User: Which surface does this minibinder cover on its target, a bacterial NUDIX domain-containing protein?

Target sequence: MAEKVYGFVLRDGEEERELLVFEHAGIPEAGLQVPGGTVEVGETPLQAVSREVLEESGLPLGGWEAATTFEANGQLWRCYVTTPAMVLPDTWRCEPLGPERAQGLRFEYRWTPLEGGDELAGAQEEARRAVAAFVAGRGG

Starting binder: MEREESLTLYFPYEEAPDAADVFRRLDPGQPVRRLSPSRAEINIPYPKGRYRIRLRYDAEDKLLILTVSVTFLEER

Predicted starting complex, target first:
Amino acid sequence: MAEKVYGFVLRDGEEERELLVFEHAGIPEAGLQVPGGTVEVGETPLQAVSREVLEESGLPLGGWEAATTFEANGQLWRCYVTTPAMVLPDTWRCEPLGPERAQGLRFEYRWTPLEGGDELAGAQEEARRAVAAFVAGRGG
Amino acid sequence: MEREESLTLYFPYEEAPDAADVFRRLDPGQPVRRLSPSRAEINIPYPKGRYRIRLRYDAEDKLLILTVSVTFLEER
């Protein structure tokens, strides 16, 4: 069973926590997503989530916490959360590294409320709900 | 033969992060190589290949340009 990692990047907005999400430029039917991908041979899940976020957003982030693990689409999904101290842009466009670049894909990043915001594509919405519960359970 | 890809982020000054925050947020123990007073480099050896992060910042340590490059390793 393939292992997937997803990186849920949070920031504290004025009223609420916000989640970093992206869309495929010119492909609205792909829906709203978070960066992630397959754990490679010889790689730990923590290495994979750092590498995937770096490749797909340009952001060199760490400090990941394991929020949830569940099966989706015949895969094992490991979802991580981080709230970086650094100030991040409100929006940016990214030409991701790797196979998505070969397909000509462009990612457009923005923020949405972690709870009550825009719905994520497919099983990523279930992941978002589990991450939100994890964050709330840690307390303030 | 090695395959290389890169991406670049440009930060408008008013949204520019502090370069020191980038250094603190990378995986622990990754050495930062100072190339000049305004440029630094971090090399991360992931199993997939060599990842290089190059930073350009100003005298106030505002990160202006971040370039991520990867050189994929061939196995024999």
């Amino acid at each position: 069973m393939a292992e997937k990692v997803y990186g849920f990047v949070l920031r504290d907005g004025e009223e609420e926590r916000e989640l970093l999400v992206f869309e495929h430029a010119g492909i609205p039917e792909a829906g709203l997503q978070v960066p992630g991908g397959t754990v490679e041979v010889g790689e730990t899940p923590l290495q994979a989530v750092s590498r995937e976020v770096l490749e797909e957003s340009g952001l060199p982030l760490g400090g990941w916490e394991a929020a949830t693990t569940f099966e989706a689409n015949g895969q094992l999904w490991r979802c991580y959360v981080t709230t970086p101290a650094m100030v991040l842009p409100d929006t940016w466009r990214c030409e991701p590294l790797g196979p998505e670049r070969a397909q000509g894909l462009r990612f457009e990043y923005r923020w949405t409320p972690l709870e009550g915001g825009d719905e994520l594509a497919g099983a990523q919405e279930e992941a978002r709900r589990a991450v939100a519960a994890f964050v709330a359970g840690r307390g303030g | 033969m090695e395959r290389e890809e890169s991406l670049t982020l440009y930060f408008p000054y008013e949204e520019a992060p502090d370069a020191a925050d980038v250094f603190r947020r990378l995986d622990p123990g990754q050495p930062v190589r100072r190339l000049s007073p305004s440029r630094a480099e971090i090399n991360i050896p992931y199993p997939k290949g060599r990842y290089r992060i190059r930073l350009r910042y100003d005298a106030e340590d505002k990160l202006l340009i971040l370039t991520v490059s990867v050189t994929f390793l061939e196995e024999r």

Reply: It covers the target's helix around Arg51, Leu54 and Glu55, the following loop through Gly58 and Pro60, and a stretch from Pro84 to Arg101. The binder meets them with its strands, loops and first helix. Every structure and every verdict on binding here is computed, not measured.

User: What does leucine in place of the binder's Phe23 do?

Reply: Phe23, on the first helix, has no stable contact with the target. The mutant is far more likely to bind, by the model, and becomes the current lead. Leu23 only grazes the target's Pro60, but the binder's Leu9 gains the target's Leu59, and its Leu26 gains Leu61 and a backbone hydrogen bond with Gly62. Some contacts with the target's Met86 go. The smaller side chain may let the helix settle differently.

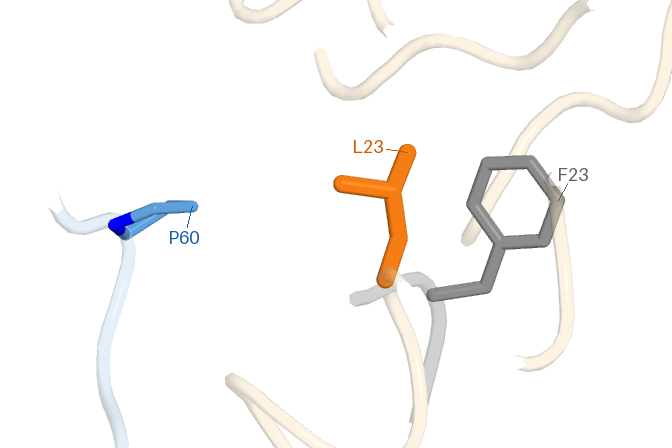
Leucine in place of Phe23 near the target's Pro60, with the old side chain gray, the new one orange and target residues blue. These views use one predicted model apiece and draw its polar contacts as dashes; only those that persist from model to model count as bonds in the text.

User: And lysine in place of that Leu23?

Reply: Starting from leucine's light touch on the target's Pro60, the model finds binding far less likely. Lys23 makes no lasting contact, and the gains at the binder's Leu9 and Leu26 vanish. This spot probably suits a compact, uncharged side chain.

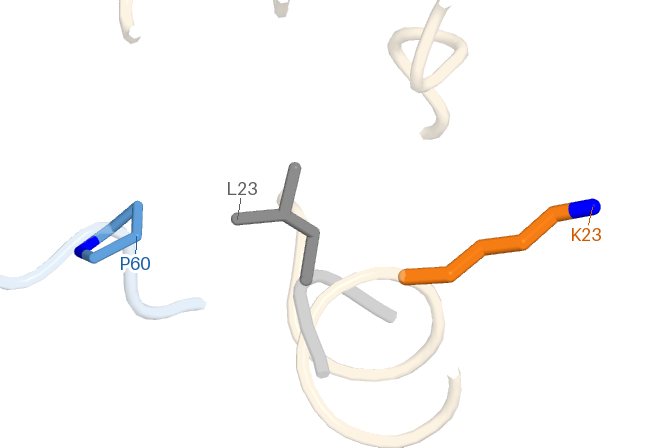
Lysine in place of Leu23, near the target's Pro60.

User: What about alanine in place of Asp27?

Reply: This binder loop residue lies against the target's Leu61. The predicted chance of binding stays about the same, so the lead stands. Ala27 meets the target's Pro60 instead, suggesting that the acid is dispensable.

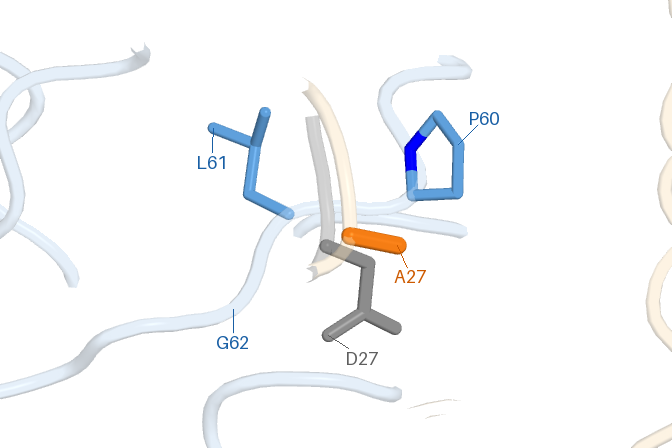
Alanine in place of Asp27, with the target's Pro60, Leu61 and Gly62.

User: And glutamate in place of Asp27?

Reply: This lengthens the side chain touching the target's Leu61. By the model, the mutant is about as likely to bind, and it is not kept. Glu27 spans the target's Pro60 to Gly62, while the binder's Leu9 loses Leu59. The position seems tolerant.

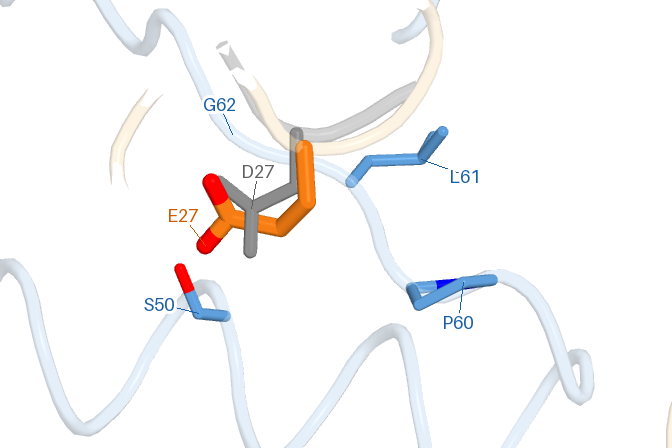
Glutamate in place of Asp27, with the target's Ser50, Pro60, Leu61 and Gly62.

User: What happens with leucine in place of Glu5?

Reply: Glu5, on the binder's first strand, hydrogen-bonds to the backbone of the target's Gly98. Binding becomes far less likely in the model, which cannot place the mutant reliably. Leucine's side chain cannot form that bond, which may be part of the cause.

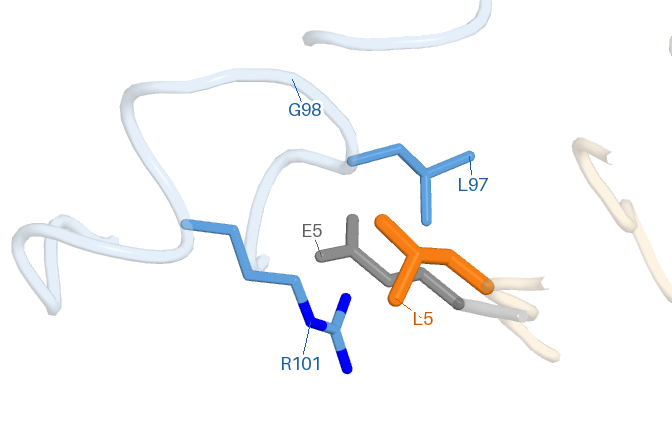
Leucine in place of Glu5, with the target's Leu97, Gly98 and Arg101.

User: How does tyrosine in place of Val70 fare?

Reply: Val70, on the binder's fifth strand, rests against the target's Leu97. This mutant is less likely to bind, by the model. Tyr70 holds no steady contact, and the binder's Tyr46 and Pro47 trade close packing for hydrogen bonds from Tyr46 to the target's Glu43 and Arg51. The ring may be too bulky for valine's spot.

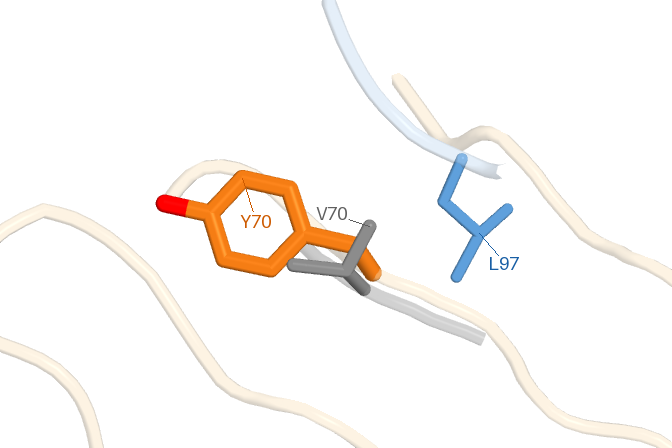
Tyrosine in place of Val70, beside the target's Leu97.

User: And glutamine in place of Leu64?

Reply: Leu64, on the same strand, just brushes the target's Met86. The model rates the mutant far less likely to bind and gives no dependable arrangement for the pair. So faint a contact hardly explains this; perhaps leucine supports the binder's own hydrophobic core.

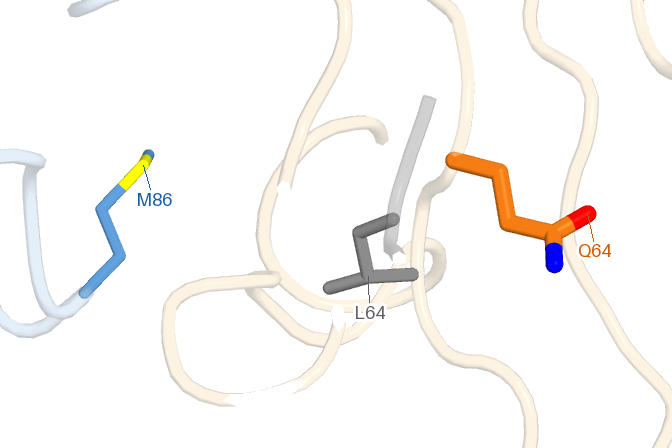
Glutamine in place of Leu64, near the target's Met86.

User: What about tyrosine in place of Leu9?

Reply: From the binder's first strand, Leu9 touches the target's Gly58, Leu59 and Trp92. The substitution makes predicted binding far less likely. Tyr9 keeps Gly58 and reaches Cys94 but loses the other two. The binder's Ser6 loses its backbone hydrogen bond to the target's Arg101, although Glu5 gains a salt bridge there. The larger ring probably displaces the strand.

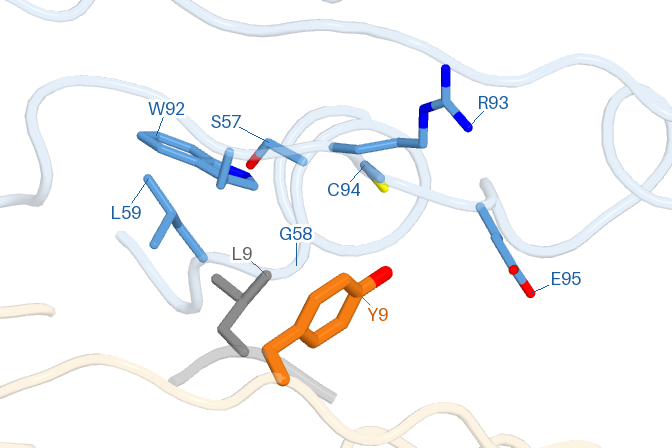
Tyrosine in place of Leu9, with the target's Gly58, Leu59, Trp92 and Cys94.

User: Does aspartate in place of Leu64 change things?

Reply: It puts a charge where leucine skims the target's Met86. Binding is far less likely, by the model, and the binder's placement is uncertain. As with glutamine, a polar group may disturb the binder's fold.

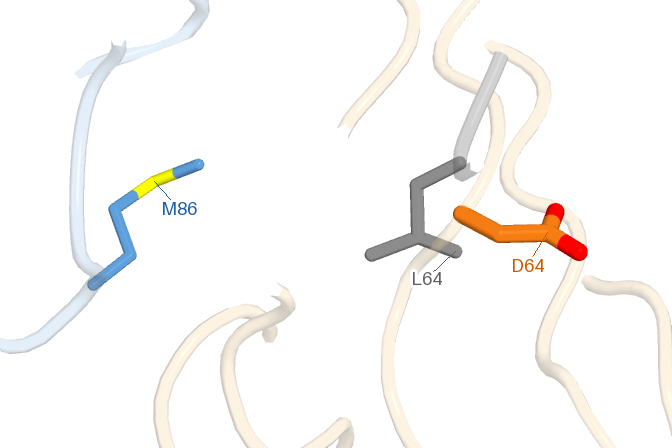
Aspartate in place of Leu64, near the target's Met86.

User: And aspartate in place of Glu5?

Reply: This shortens the side chain bonded to the target's Gly98 while keeping its charge. The model judges the mutant far less likely to bind and finds no trustworthy position for it. Charge alone seems insufficient, and reach may matter.

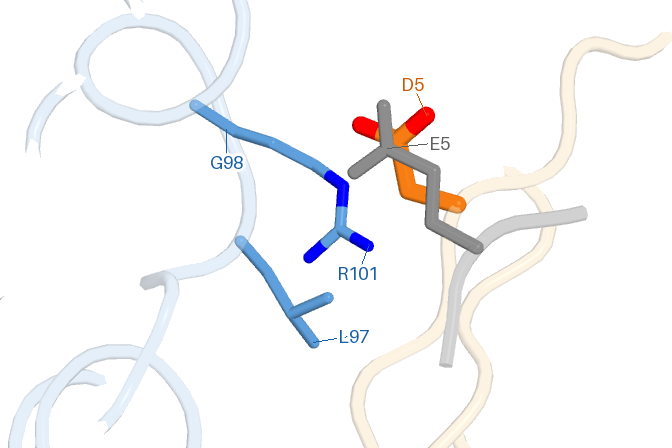
Aspartate in place of Glu5, with the target's Leu97, Gly98 and Arg101.

User: What does leucine in place of Ile53 do?

Reply: Ile53, on the binder's fourth strand, sits against the target's Leu54 and Pro60. Predicted binding is far less likely. Leu53 touches the same residues, so the contacts offer no explanation. Isoleucine's branching near the backbone generally favors strands, which could matter here.

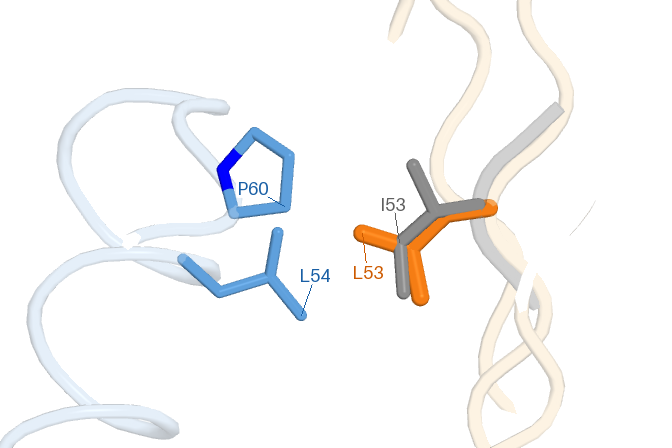
Leucine in place of Ile53, with the target's Leu54 and Pro60.

User: And valine in place of Leu7?

Reply: Leu7, on the binder's first strand, contacts the target's Gly58 and Leu97. By the model, this mutant is far less likely to bind. Val7 retains only Leu97, and the binder's Pro47 loses the target's Gly42. Valine is probably too short to bridge the gap.

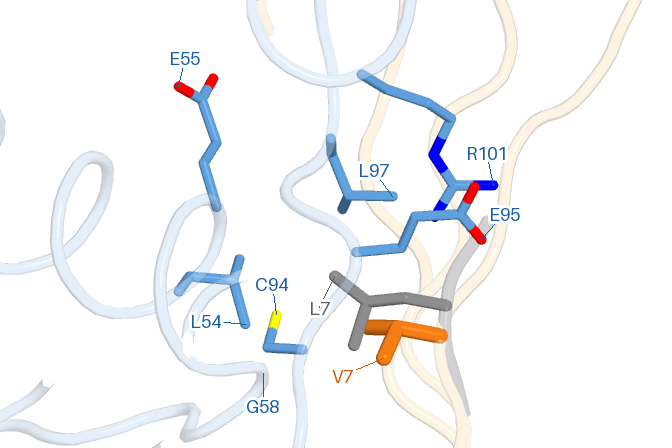
Valine in place of Leu7, with the target's Gly58, Leu97 and nearby residues.

User: What about arginine in place of Glu5?

Reply: This reverses the charge of the residue bonded to the target's Gly98. The model makes binding far less likely. Arg5 still forms that hydrogen bond, but the binder's Leu7, Leu9 and Asp27 lose the target's Gly58, Leu59 and Leu61, respectively. Taken with leucine and aspartate, this suggests that both length and negative charge matter, perhaps because the target's Arg101 is close.

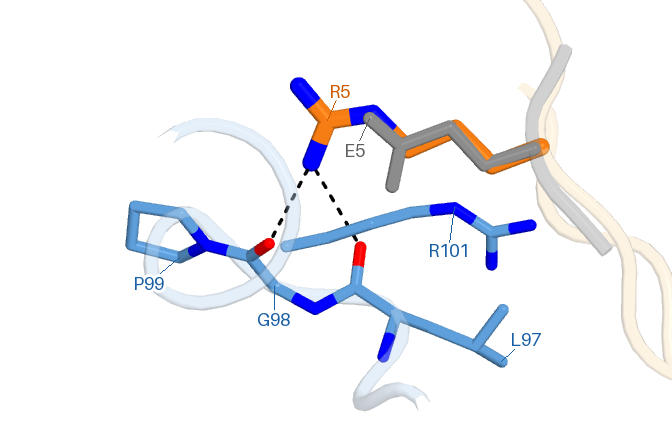
Arginine in place of Glu5, with the target's Leu97, Gly98, Pro99 and Arg101.

User: How does methionine in place of Leu26 fare?

Reply: Leu26, on the binder's first helix, touches the target's Pro60, Leu61 and Met86 and shares a backbone hydrogen bond with Gly62. The mutant is more likely to bind, by the model, and becomes the current lead. Met26 keeps all of these. The binder's Arg25 and Asp27 add backbone hydrogen bonds with the target's Met86 and Gly62, respectively, though a few other contacts go. Flexible methionine may let the helix end sit closer.

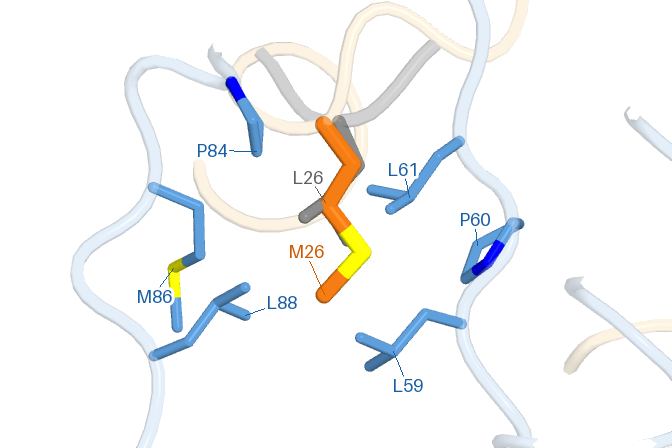
Methionine in place of Leu26, with the target's Pro60, Leu61, Met86 and nearby residues.

User: And isoleucine in place of Leu66?

Reply: Leu66, on the binder's fifth strand, lightly touches the target's Gly58, Leu59 and Pro60. The modelled likelihood of binding hardly moves, so leucine stays. Ile66 settles against Pro60, and gains and losses elsewhere appear to cancel.

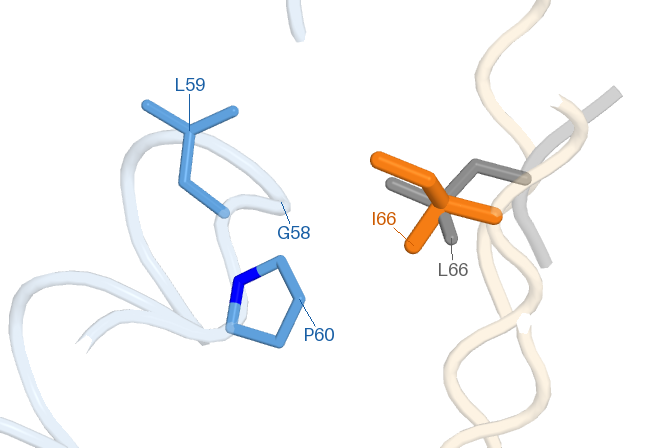
Isoleucine in place of Leu66, with the target's Gly58, Leu59 and Pro60.

User: What about phenylalanine in place of the binder's Tyr51?

Reply: This fourth-strand residue lies against the target's Arg51, Leu54 and Glu55, hydrogen-bonding to Glu55. The model finds the mutant about equally likely to bind, and the lead stands. Phe51 loses the bond but keeps the packing and adds the target's Leu97, while the binder's Tyr46 bonds to the backbone of the target's Arg51. The ring seems to matter more than the hydroxyl.

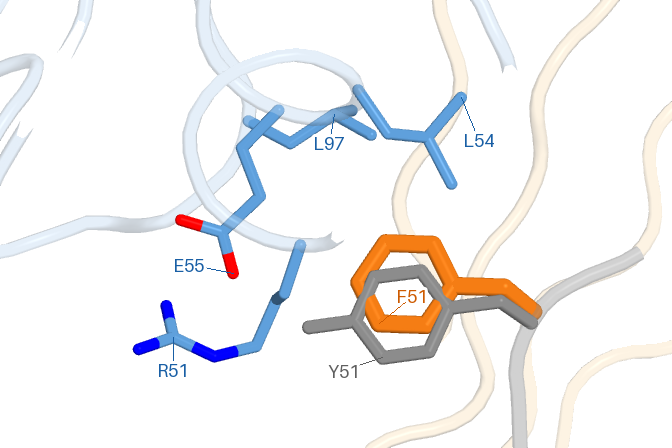
Phenylalanine in place of Tyr51, with the target's Arg51, Leu54, Glu55 and Leu97.

User: And arginine in place of Ser6?

Reply: Ser6, on the binder's first strand, hydrogen-bonds through its backbone to the target's Arg101. Binding is about as likely as before, by the model, so serine stays. Arg6 keeps the bond, presumably because it needs no particular side chain.

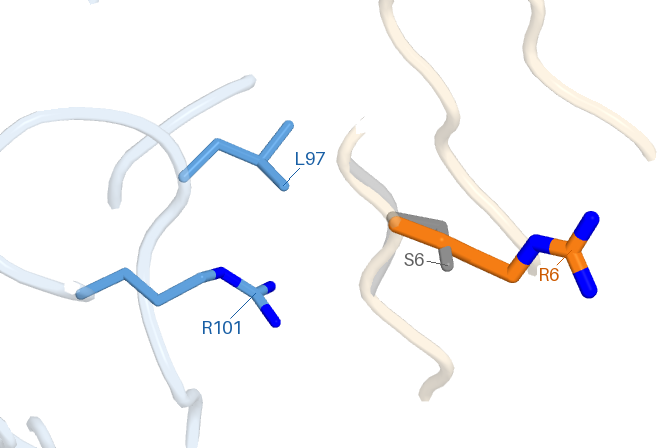
Arginine in place of Ser6, with the target's Leu97 and Arg101.

User: Which design comes out best?

Reply: The one with leucine in place of Phe23 and methionine in place of Leu26. By the model, it is far more likely to bind than the starting binder, and its interface is predicted with confidence.

Final binder: MEREESLTLYFPYEEAPDAADVLRRMDPGQPVRRLSPSRAEINIPYPKGRYRIRLRYDAEDKLLILTVSVTFLEER

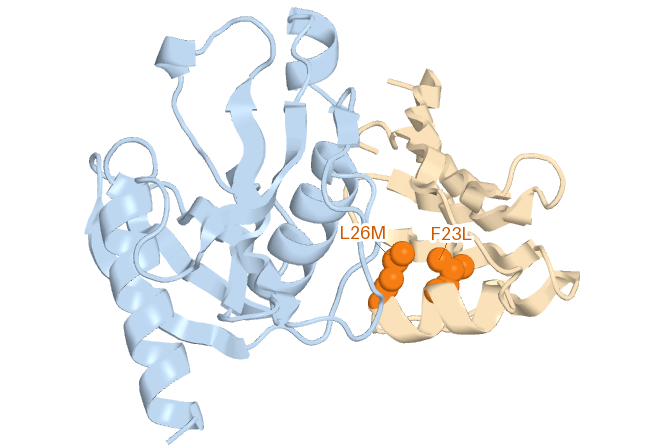
The final complex, with the target pale blue, the binder pale orange and the side chains of Leu23 and Met26 as orange spheres.

User: So what does this target want from a binder?

Reply: The predictions favor closely fitted hydrophobic side chains over the target's Leu54, Gly58, Pro60, Trp92 and Leu97, supplied by the binder's Leu7, Leu9 and Ile53. On the binder's helix they favor Leu23, along with Met26 against the target's Pro60, Leu61 and Met86. They also favor glutamate at binder position 5, reaching the target's Gly98, and leucine at 64, possibly for the fold.

Binder position 51 accepts either aromatic ring tried, while 6, 27 and 66 tolerate the substitutions made there. The predictions argue against tyrosine at 9 or 70, valine at 7, leucine at 53, lysine or phenylalanine at 23, polar residues at 64, and shortening Glu5 or removing or reversing its charge.